# Substitutions in an antibody Fv modelled against a VapC toxin

The target was a type II toxin-antitoxin system VapC family toxin from Roseobacteraceae.

Target sequence (residues cited without a prefix): MKPVVLDTNALAMVLTDDRRLPDEIRTTISNAPRTSISAISFYEIGQKVRLGKWDAMAKFAPDLVEIVVADGFDLISLSPDQAVRASLLEWSHRDPFDRMIAAVAIGENAHLASSDAAFDELKDVTRVWA

Starting Fv (heavy chain H: and light chain L:, each numbered sequentially): VH: EVQLVESGGGLVQPGGSLRLSCAASGFDVESNYMHWVRQAPGKGLEWVGWIFADADSTDYADSVKGRFTISADTSKNTAYLQMNSLRAEDTAVYYCARGRRLLIYWGQGTLVTVSS VL: DIQMTQSPSSLSASVGDRVTITCRASQDVKRFRAWYQQKPGKAPKLLIYSTHMLFSGVPSRFSGSGSGTDFTLTISSLQPEDFATYYCQQNFKTPPTFGQGTKVEIK

Predicted starting complex, target first:
Amino acid sequence: MKPVVLDTNALAMVLTDDRRLPDEIRTTISNAPRTSISAISFYEIGQKVRLGKWDAMAKFAPDLVEIVVADGFDLISLSPDQAVRASLLEWSHRDPFDRMIAAVAIGENAHLASSDAAFDELKDVTRVWA
Amino acid sequence: EVQLVESGGGLVQPGGSLRLSCAASGFDVESNYMHWVRQAPGKGLEWVGWIFADADSTDYADSVKGRFTISADTSKNTAYLQMNSLRAEDTAVYYCARGRRLLIYWGQGTLVTVSS
Amino acid sequence: DIQMTQSPSSLSASVGDRVTITCRASQDVKRFRAWYQQKPGKAPKLLIYSTHMLFSGVPSRFSGSGSGTDFTLTISSLQPEDFATYYCQQNFKTPPTFGQGTKVEIK
Repeated sequence: MKPVVLDTNALAMVLTDDRRLPDEIRTTISNAPRTSISAISFYEIGQKVRLGKWDAMAKFAPDLVEIVVADGFDLISLSPDQAVRASLLEWSHRDPFDRMIAAVAIGENAHLASSDAAFDELKDVTRVWA
Repeated sequence: EVQLVESGGGLVQPGGSLRLSCAASGFDVESNYMHWVRQAPGKGLEWVGWIFADADSTDYADSVKGRFTISADTSKNTAYLQMNSLRAEDTAVYYCARGRRLLIYWGQGTLVTVSS
Repeated sequence: DIQMTQSPSSLSASVGDRVTITCRASQDVKRFRAWYQQKPGKAPKLLIYSTHMLFSGVPSRFSGSGSGTDFTLTISSLQPEDFATYYCQQNFKTPPTFGQGTKVEIK
């Protein structure tokens, strides 16, 4: 089984025990040899909470790193090379967070756990969702 | 600063009941998994159960299921372990802990002795 | 339940020695392998999570490794403050279970 990287929304569903997280994805996360969160997702959550755009995550933001570690996730930094690759992806999707998360998943040779079908346009990304 | 303080331990007879408290500061009990872990004198660690109050969710070890109940009072930022039908093998130091899969913050424990 | 078996149950070593403690799970627990340190009269402290990840503030002389059912904690150069009991844990499946402990004594 390949490693798994979660996108930001999938991480949020894990942390909030959201019913919309499919049981198959819960199983995939538990069985993967490595399950990782990009540093970019921490920034995205913090930024959206600060801007008042993600109230459901506000209670987690002050201790987010510790909470994610407590769930047993590996934490992945974004390298300068990955940042450049993200910016240059042949992909019409403009969201810089999603582009950087895609680049991290490619660099880790990992499946991407994401409900966003936009990632299916990237040939080098294998998205998993129910 | 994250702190957890257990209280309510003591001597109780077999078949009796006792309620342990875990007072938390530095975080909200409501949005965190709160665990109970026990350690019999001179023995290893045994997970007892957890509560995640935001989801009204609990789980218990088979050894205590049906006898112990974990609850939380979010207005007091406190988790509770209600222990009923106590047995001699329930004698242990009881820790509360904050974590998810991993138990990162622990209290100092409270001793429960079940003896006639 | 997943059974966790540690060895040795106790050991004696000198300051500066390399110490290795092993743990065997009754089934593959994937990456969900952790190690805790407990000193007398104190609560356990997390040392290692996800098999090899060092928890914040833990000295680099501690390391973890393993795959399948077998995994290890290594202290590369034992220090006086490392005198403690060490527990392995799996957190792959509920209930999370611990090894019986390994007491490390300094000669």

Every structure and effect described here came from computational prediction, and none was measured.

## Variant 1: H:I104→L

H:I104, in CDR-H3, packed against A70 on a target helix. Swapped into the starting design, H:I104→L was predicted to boost binding, and this variant became the parent.

The leucine kept A70 and also reached E66, a turn away. Branching farther from the backbone probably suited that stretch of helix. H:R98 gave up its salt bridge to D63 and settled against E66, while L:M53 came into contact with D74.

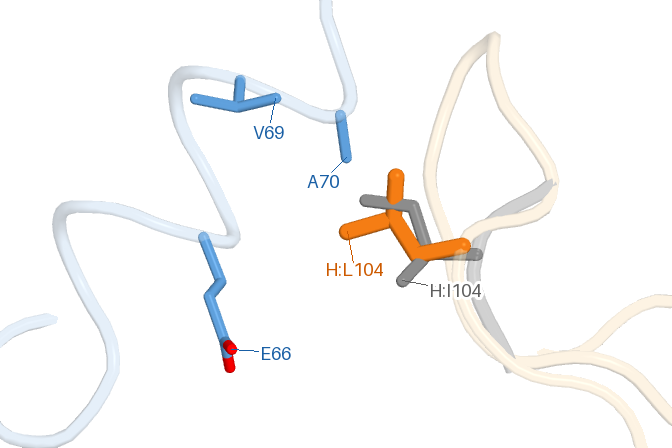
H:I104→L beside E66, V69 and A70, with the old side chain in gray, the new one in orange and target residues in blue. Throughout, dashed lines are the polar contacts of just the one model drawn; some don't hold up in repeat predictions, and the text doesn't count them.

## Variant 2: H:R98→S

H:R98, at the start of CDR-H3, lay against E66 and formed a salt bridge with it. Relative to the parent, H:R98→S seemed to strongly disfavor complex formation in the model, so the arginine stayed.

Serine made no consistent contact with the target. Losing the charge pair may have contributed, but so might the space left by such a small side chain, and this variant could not separate the two.

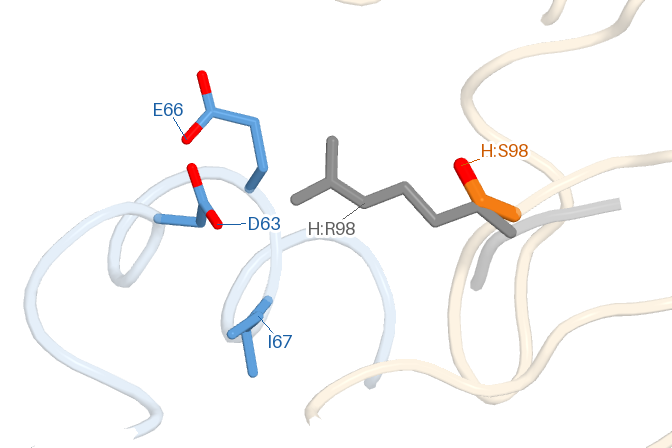
H:R98→S shown with D63, E66 and I67.

## Variant 3: H:L102→N

Next came H:L102→N, at a CDR-H3 residue that packed on A70 and shared a main-chain hydrogen bond with it. Predicted binding hardly changed, and the parent was retained.

Asparagine preserved both interactions and added hydrogen bonds to the backbone of V69 and A70. H:R98 regained D63, but packing was lost between H:S31 and F60, H:R100 and L15, and H:R101 and D71. The gains and losses may simply have cancelled.

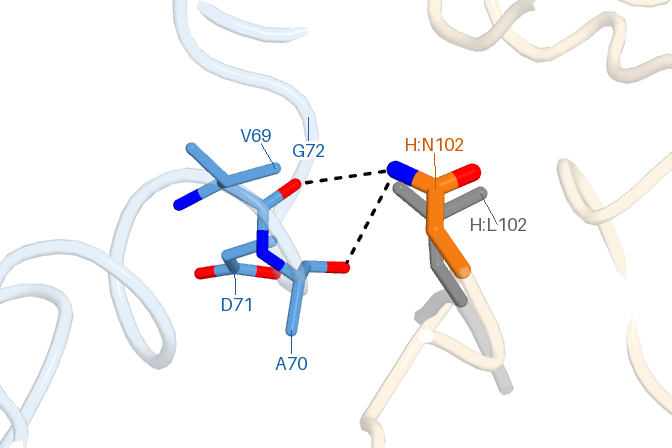
H:L102→N shown with V69, A70, D71 and G72.

## Variant 4: H:D28→T and H:R98→I

H:D28, in CDR-H1, only grazed D63, while H:R98 held its salt bridge and packing with E66. Introduced together, H:D28→T and H:R98→I left computed binding about where it was, and neither was kept.

Threonine remained marginal and isoleucine had no stable target contact. However, H:F27 now packed on D63 and E66, and L:H52 hydrogen-bonded to R34, although H:R100 slipped off L15. The E66 salt bridge was therefore dispensable in this setting. Isoleucine's bulk or the new contacts may have compensated, but the paired substitutions left that open.

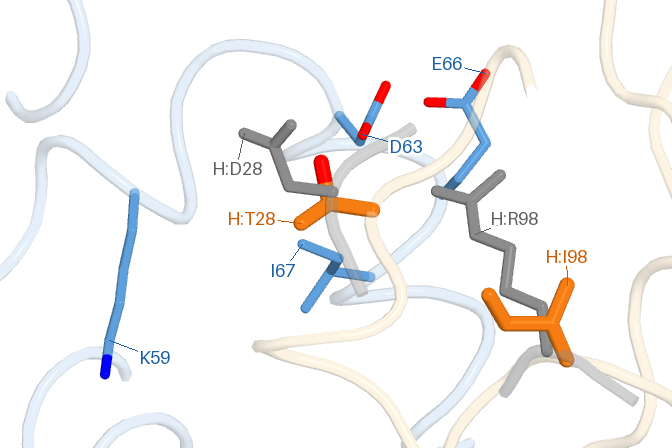
H:R98→I and H:D28→T shown with K59, D63, E66 and I67.

## Variant 5: H:R100→Y

H:R100, in CDR-H3, packed against L15, I67, A70 and D71, hydrogen-bonded to the L15 backbone and formed a salt bridge with D71. Relative to the parent, H:R100→Y was predicted to disfavor complex formation severely, and it was discarded.

The model found no reliable placement for this variant, so there were no new contacts to interpret. Arginine offers a long aliphatic stem ending in a charged hydrogen-bond donor, a combination that a rigid, neutral ring probably could not reproduce between these helices.

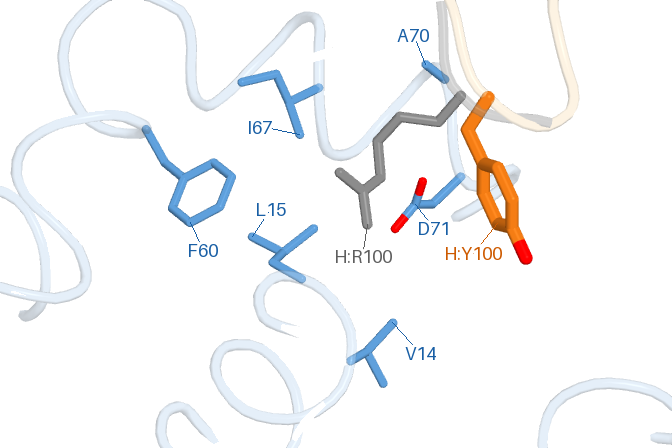
H:R100→Y shown with V14, L15, F60, I67, A70 and D71.

## Variant 6: H:L104→V

With H:L104→V, the run returned to the leucine that spanned E66 and A70. The substitution hurt predicted binding, and leucine remained in the parent.

Valine touched only A70, and H:R98 again paired with D63 while losing its packing on E66. This closely resembled the original isoleucine. Both β-branched residues missed E66, which suggested that leucine's reach mattered beyond its hydrophobicity.

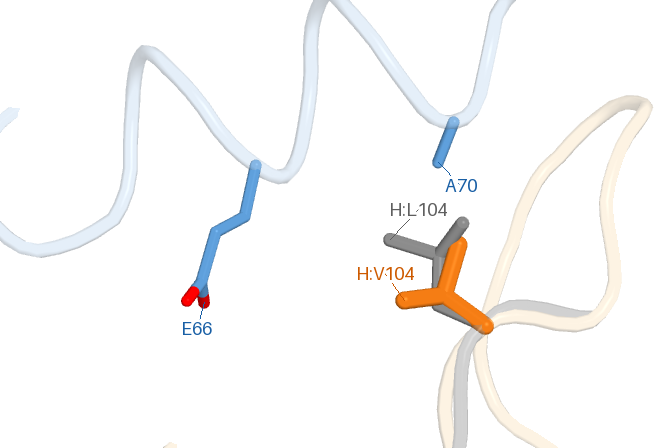
H:L104→V shown with E66 and A70.

## Variant 7: H:R101→S, H:Y105→D and L:Y49→L

In CDR-H3, H:R101 made a main-chain hydrogen bond with A70 and packed on D71, while H:Y105 packed on and hydrogen-bonded to E66. The framework residue L:Y49 rested against V69 and G72. Swapped into the parent, H:R101→S, H:Y105→D and L:Y49→L sharply impaired predicted binding, and all were dropped.

No trustworthy complex emerged. Large side chains had been shortened all along one target helix, and the aspartate could have placed a negative charge near E66. Either might have been damaging, but no single substitution could be blamed.

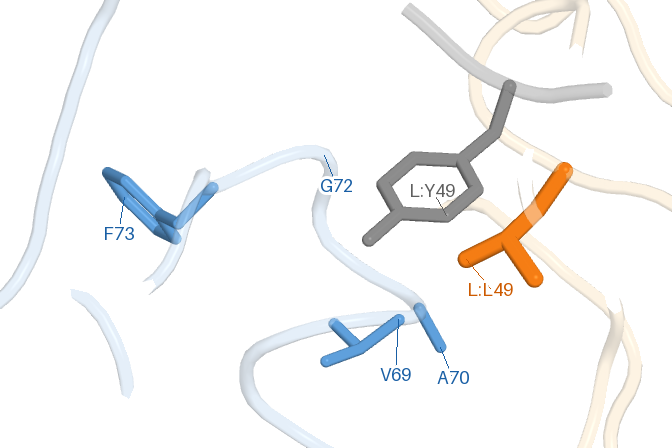
L:Y49→L shown with V69, A70, G72 and F73.

## Variant 8: H:R100→M and L:F32→Y

H:R100 linked the L15 backbone to D71 and packed along I67 and A70, while L:F32, in CDR-L1, lay against S30. Together, H:R100→M and L:F32→Y appeared to disfavor the modelled complex heavily, and the parent stood.

Again the Fv could not be placed with confidence. Methionine mimics arginine's flexible stem without its charged tip, so position 100 was the natural suspect after variant 5. A contribution from the added tyrosine hydroxyl could not be excluded.

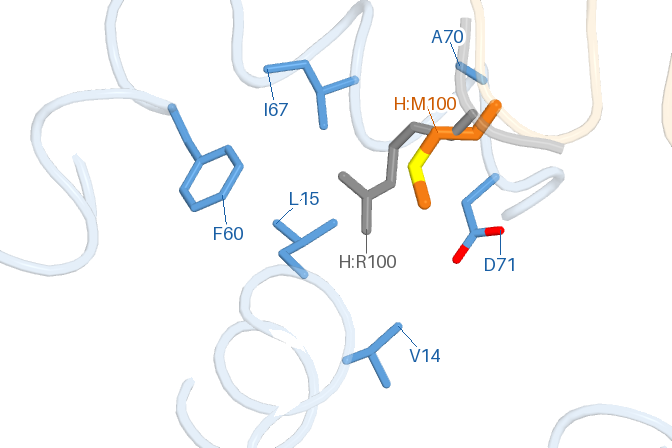
H:R100→M shown with V14, L15, F60, I67, A70 and D71.

## Variant 9: H:L102→M

H:L102→M revisited the residue that met A70 through both packing and a main-chain hydrogen bond. It made little difference to predicted binding and was not carried forward.

Methionine lost the packing but kept the hydrogen bond. Since leucine, asparagine and methionine all performed similarly, this position probably contributed mainly through its backbone.

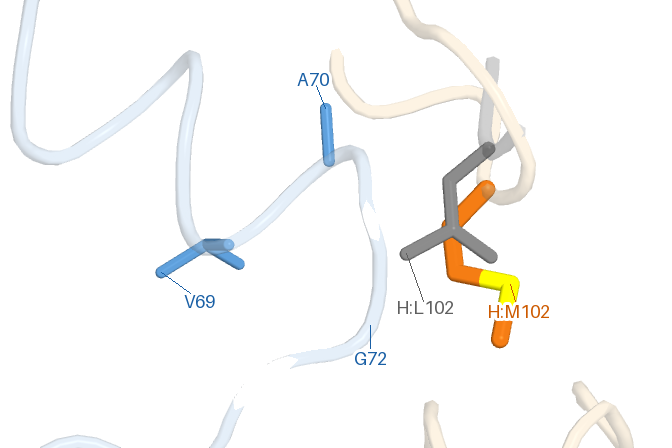
H:L102→M shown with V69, A70 and G72.

## Variant 10: H:R98→F

H:R98 still packed against E66 and paired with its carboxylate. Placed in the parent, H:R98→F impaired computed binding, so the arginine was retained.

The ring packed on E66 but could form no salt bridge. H:Y105 lost both its hydrogen bond and its packing with E66, and H:R100 lost its packing on L15. Given that isoleucine had been tolerated alongside H:D28→T, disturbance of these neighbors seemed a likelier explanation than charge loss alone.

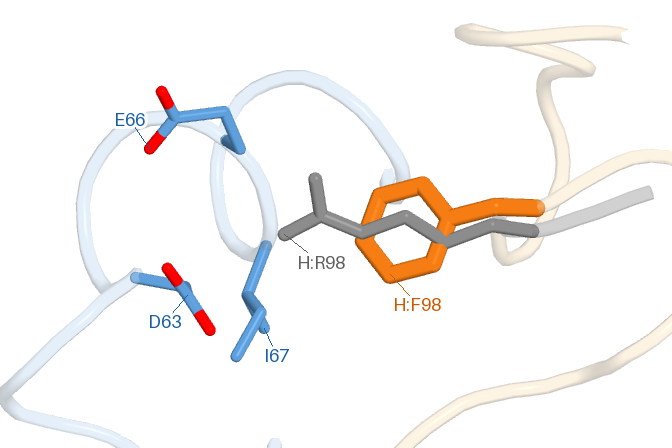
H:R98→F shown with D63, E66 and I67.

## Variant 11: H:E30→G and L:M53→K

H:E30, in CDR-H1, only brushed K59, and L:M53, in CDR-L2, packed against D74 on a target strand. Relative to the parent, H:E30→G with L:M53→K seemed to favor complex formation in the model, and the pair was carried forward.

Lysine formed a salt bridge with D74, while glycine made no lasting contact. H:R100 gained a hydrogen bond to the V14 backbone, H:R101 gained one to S30, and H:R98 recovered its salt bridge to D63. Packing of H:R98 on E66 and of L:F55 on V69 was lost. Complementing an aspartate with lysine was an attractive explanation, although the glycine could also have helped by altering its loop.

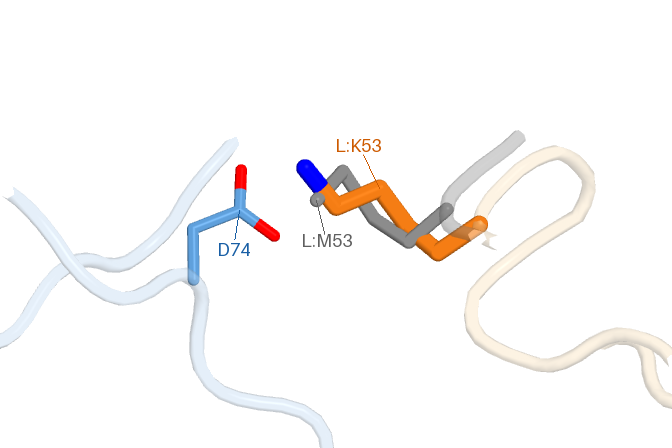
L:M53→K shown with D74.

## Variant 12: L:R31→H

Then came L:R31→H, at a CDR-L1 arginine that hydrogen-bonded to the backbone of I29 and A32 and engaged T35 through both packing and hydrogen bonding. Predicted binding was essentially unchanged, and the parent was kept.

Histidine exchanged that whole network for packing on P33, while H:S31 gained contact with K59. The contacts did not readily explain so small an effect; the arginine's hydrogen bonds may have been worth less than they looked.

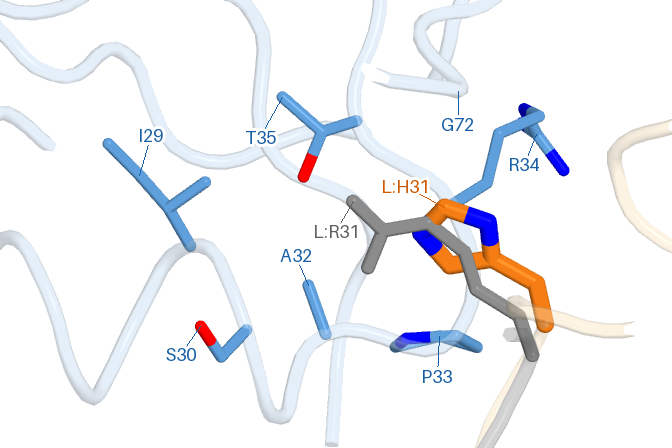
L:R31→H shown with I29, S30, A32, P33, R34, T35 and G72.

## Variant 13: H:D54→Y

H:D54, in CDR-H2, formed a salt bridge with K59. Swapped into the parent, H:D54→Y boosted predicted binding substantially, and this variant became the new parent.

Tyrosine packed against T16 and F60 and hydrogen-bonded to the A56 backbone. H:F52 also came onto F60, and H:S31 packed on K59 and hydrogen-bonded to its backbone. An exposed salt bridge often contributes little because water competes for both charges. Covering the nonpolar surface of F60 with aromatic rings was probably worth considerably more.

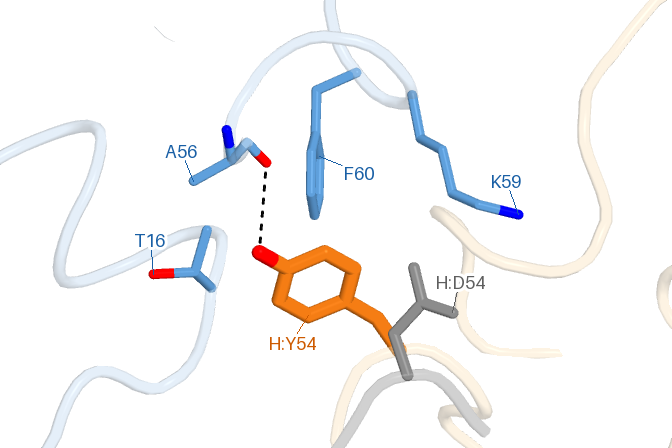
H:D54→Y shown with T16, A56, K59 and F60.

## Variant 14: H:R100→M

H:R100 now hydrogen-bonded to the backbone of both V14 and L15, in addition to its D71 salt bridge and its packing on L15, I67, A70 and D71. Tested alone, H:R100→M was predicted to disfavor complex formation strongly, and it was not adopted.

Methionine retained only packing on D71, and both H:R101 and L:F92 lost their contacts with S30. This substitution was thus enough to cause a large loss without L:F32→Y. As with tyrosine, the missing guanidinium group was the likely cause.

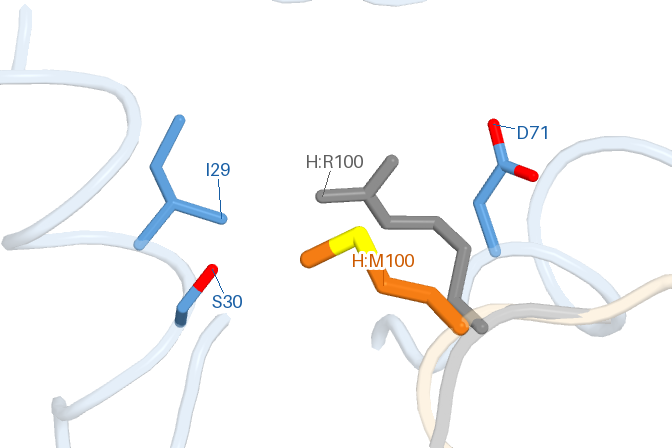
H:R100→M shown with I29, S30 and D71, with the parent superposed on the variant's pose.

## Variant 15: H:F27→Y, H:S31→E and L:R31→F

In CDR-H1, H:F27 scarcely reached D63, while H:S31 packed on K59 and F60 and hydrogen-bonded to the K59 backbone. L:R31 still engaged I29, A32 and T35. The combination of H:F27→Y, H:S31→E and L:R31→F hurt predicted binding badly, and none was kept.

H:Y27 stayed peripheral, H:E31 kept the packing without the hydrogen bond, and L:F31 lay across P33, R34 and T35. Elsewhere, H:D28 lost a salt bridge to K59, H:F52 left F60, and H:Y54 lost its bond to A56. Histidine had been tolerated at L:31, so disruption around F60, perhaps by the larger, charged glutamate, was plausible but was not isolated.

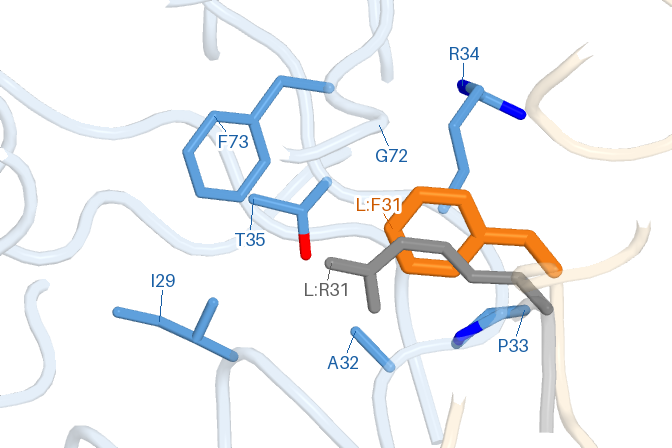
L:R31→F shown with I29, A32, P33, R34, T35, G72 and F73.

## Variant 16: H:S31→P, H:N32→H and L:F55→Y

H:S31 packed on K59 and F60 and bonded to the K59 backbone, while its neighbor H:N32 made only glancing contact with I67. L:F55, in CDR-L2, had no persistent target contact. Introduced into the parent, H:S31→P, H:N32→H and L:F55→Y improved predicted binding, and all were kept.

Proline preserved the packing on K59 and F60 without the hydrogen bond, so that bond alone was unlikely to explain variant 15. Histidine packed on D63 and I67 and hydrogen-bonded to D63, whereas the tyrosine just skimmed E66. H:R101 gained a salt bridge to D71, and H:R100 lost its bond to V14. The histidine's contacts and a stiffer loop could both have helped, but the credit could not be divided.

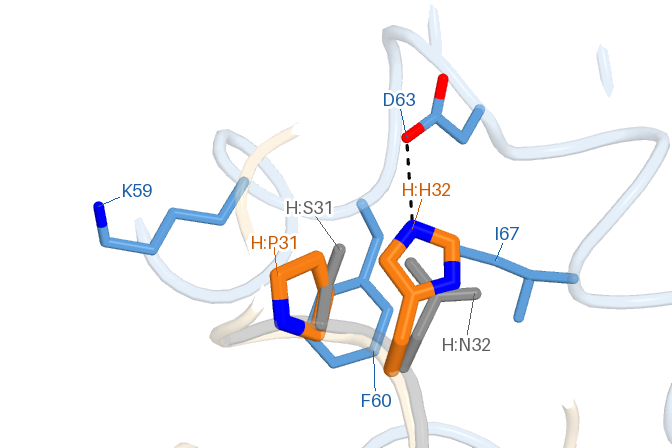
H:S31→P and H:N32→H shown with K59, F60, D63 and I67.

## The final design and what the target favors

Variant 16 was the best design overall, with a confidently modelled interface and predicted binding far better than at the start. It carried H:E30→G, H:S31→P, H:N32→H, H:D54→Y, H:I104→L, L:M53→K and L:F55→Y.

Final Fv: VH: EVQLVESGGGLVQPGGSLRLSCAASGFDVGPHYMHWVRQAPGKGLEWVGWIFAYADSTDYADSVKGRFTISADTSKNTAYLQMNSLRAEDTAVYYCARGRRLLLYWGQGTLVTVSS VL: DIQMTQSPSSLSASVGDRVTITCRASQDVKRFRAWYQQKPGKAPKLLIYSTHKLYSGVPSRFSGSGSGTDFTLTISSLQPEDFATYYCQQNFKTPPTFGQGTKVEIK

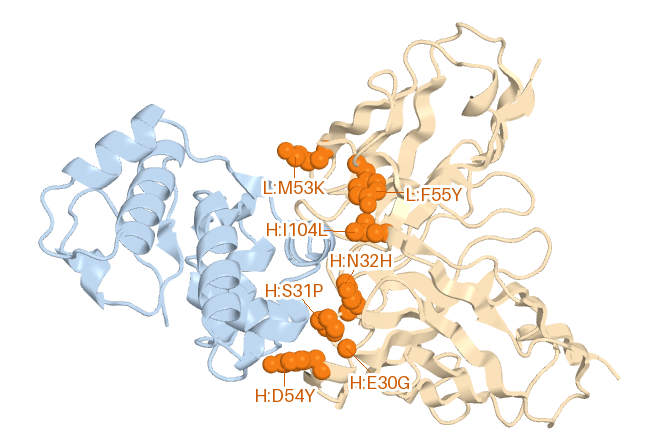
The whole final complex, with the target in pale blue, the binder in pale orange and side chains that differ from the start as orange spheres.

The predictions favored a CDR-H3 laid along the helix from E66 to D71, anchored by arginine at H:100 between the L15 backbone and D71. They preferred leucine to β-branched residues at H:104, while H:102 tolerated varied side chains with its main-chain bond to A70 intact. At H:98, arginine complemented D63 and E66, though isoleucine was tolerated in one combination.

Around T16 and F60, the models favored aromatic packing, with tyrosine at H:54 giving the largest gain from a single substitution. Compact proline at H:31, histidine at H:32 facing D63 and lysine at L:53 facing D74 belonged to favorable combinations, though none was tested alone.

The predictions argued against neutral replacements for H:R100, serine or phenylalanine at H:98, and changing H:R101, H:Y105 and L:Y49 together to smaller residues. More tentatively, they disfavored a larger acidic residue at H:31, beside the aromatic packing on F60.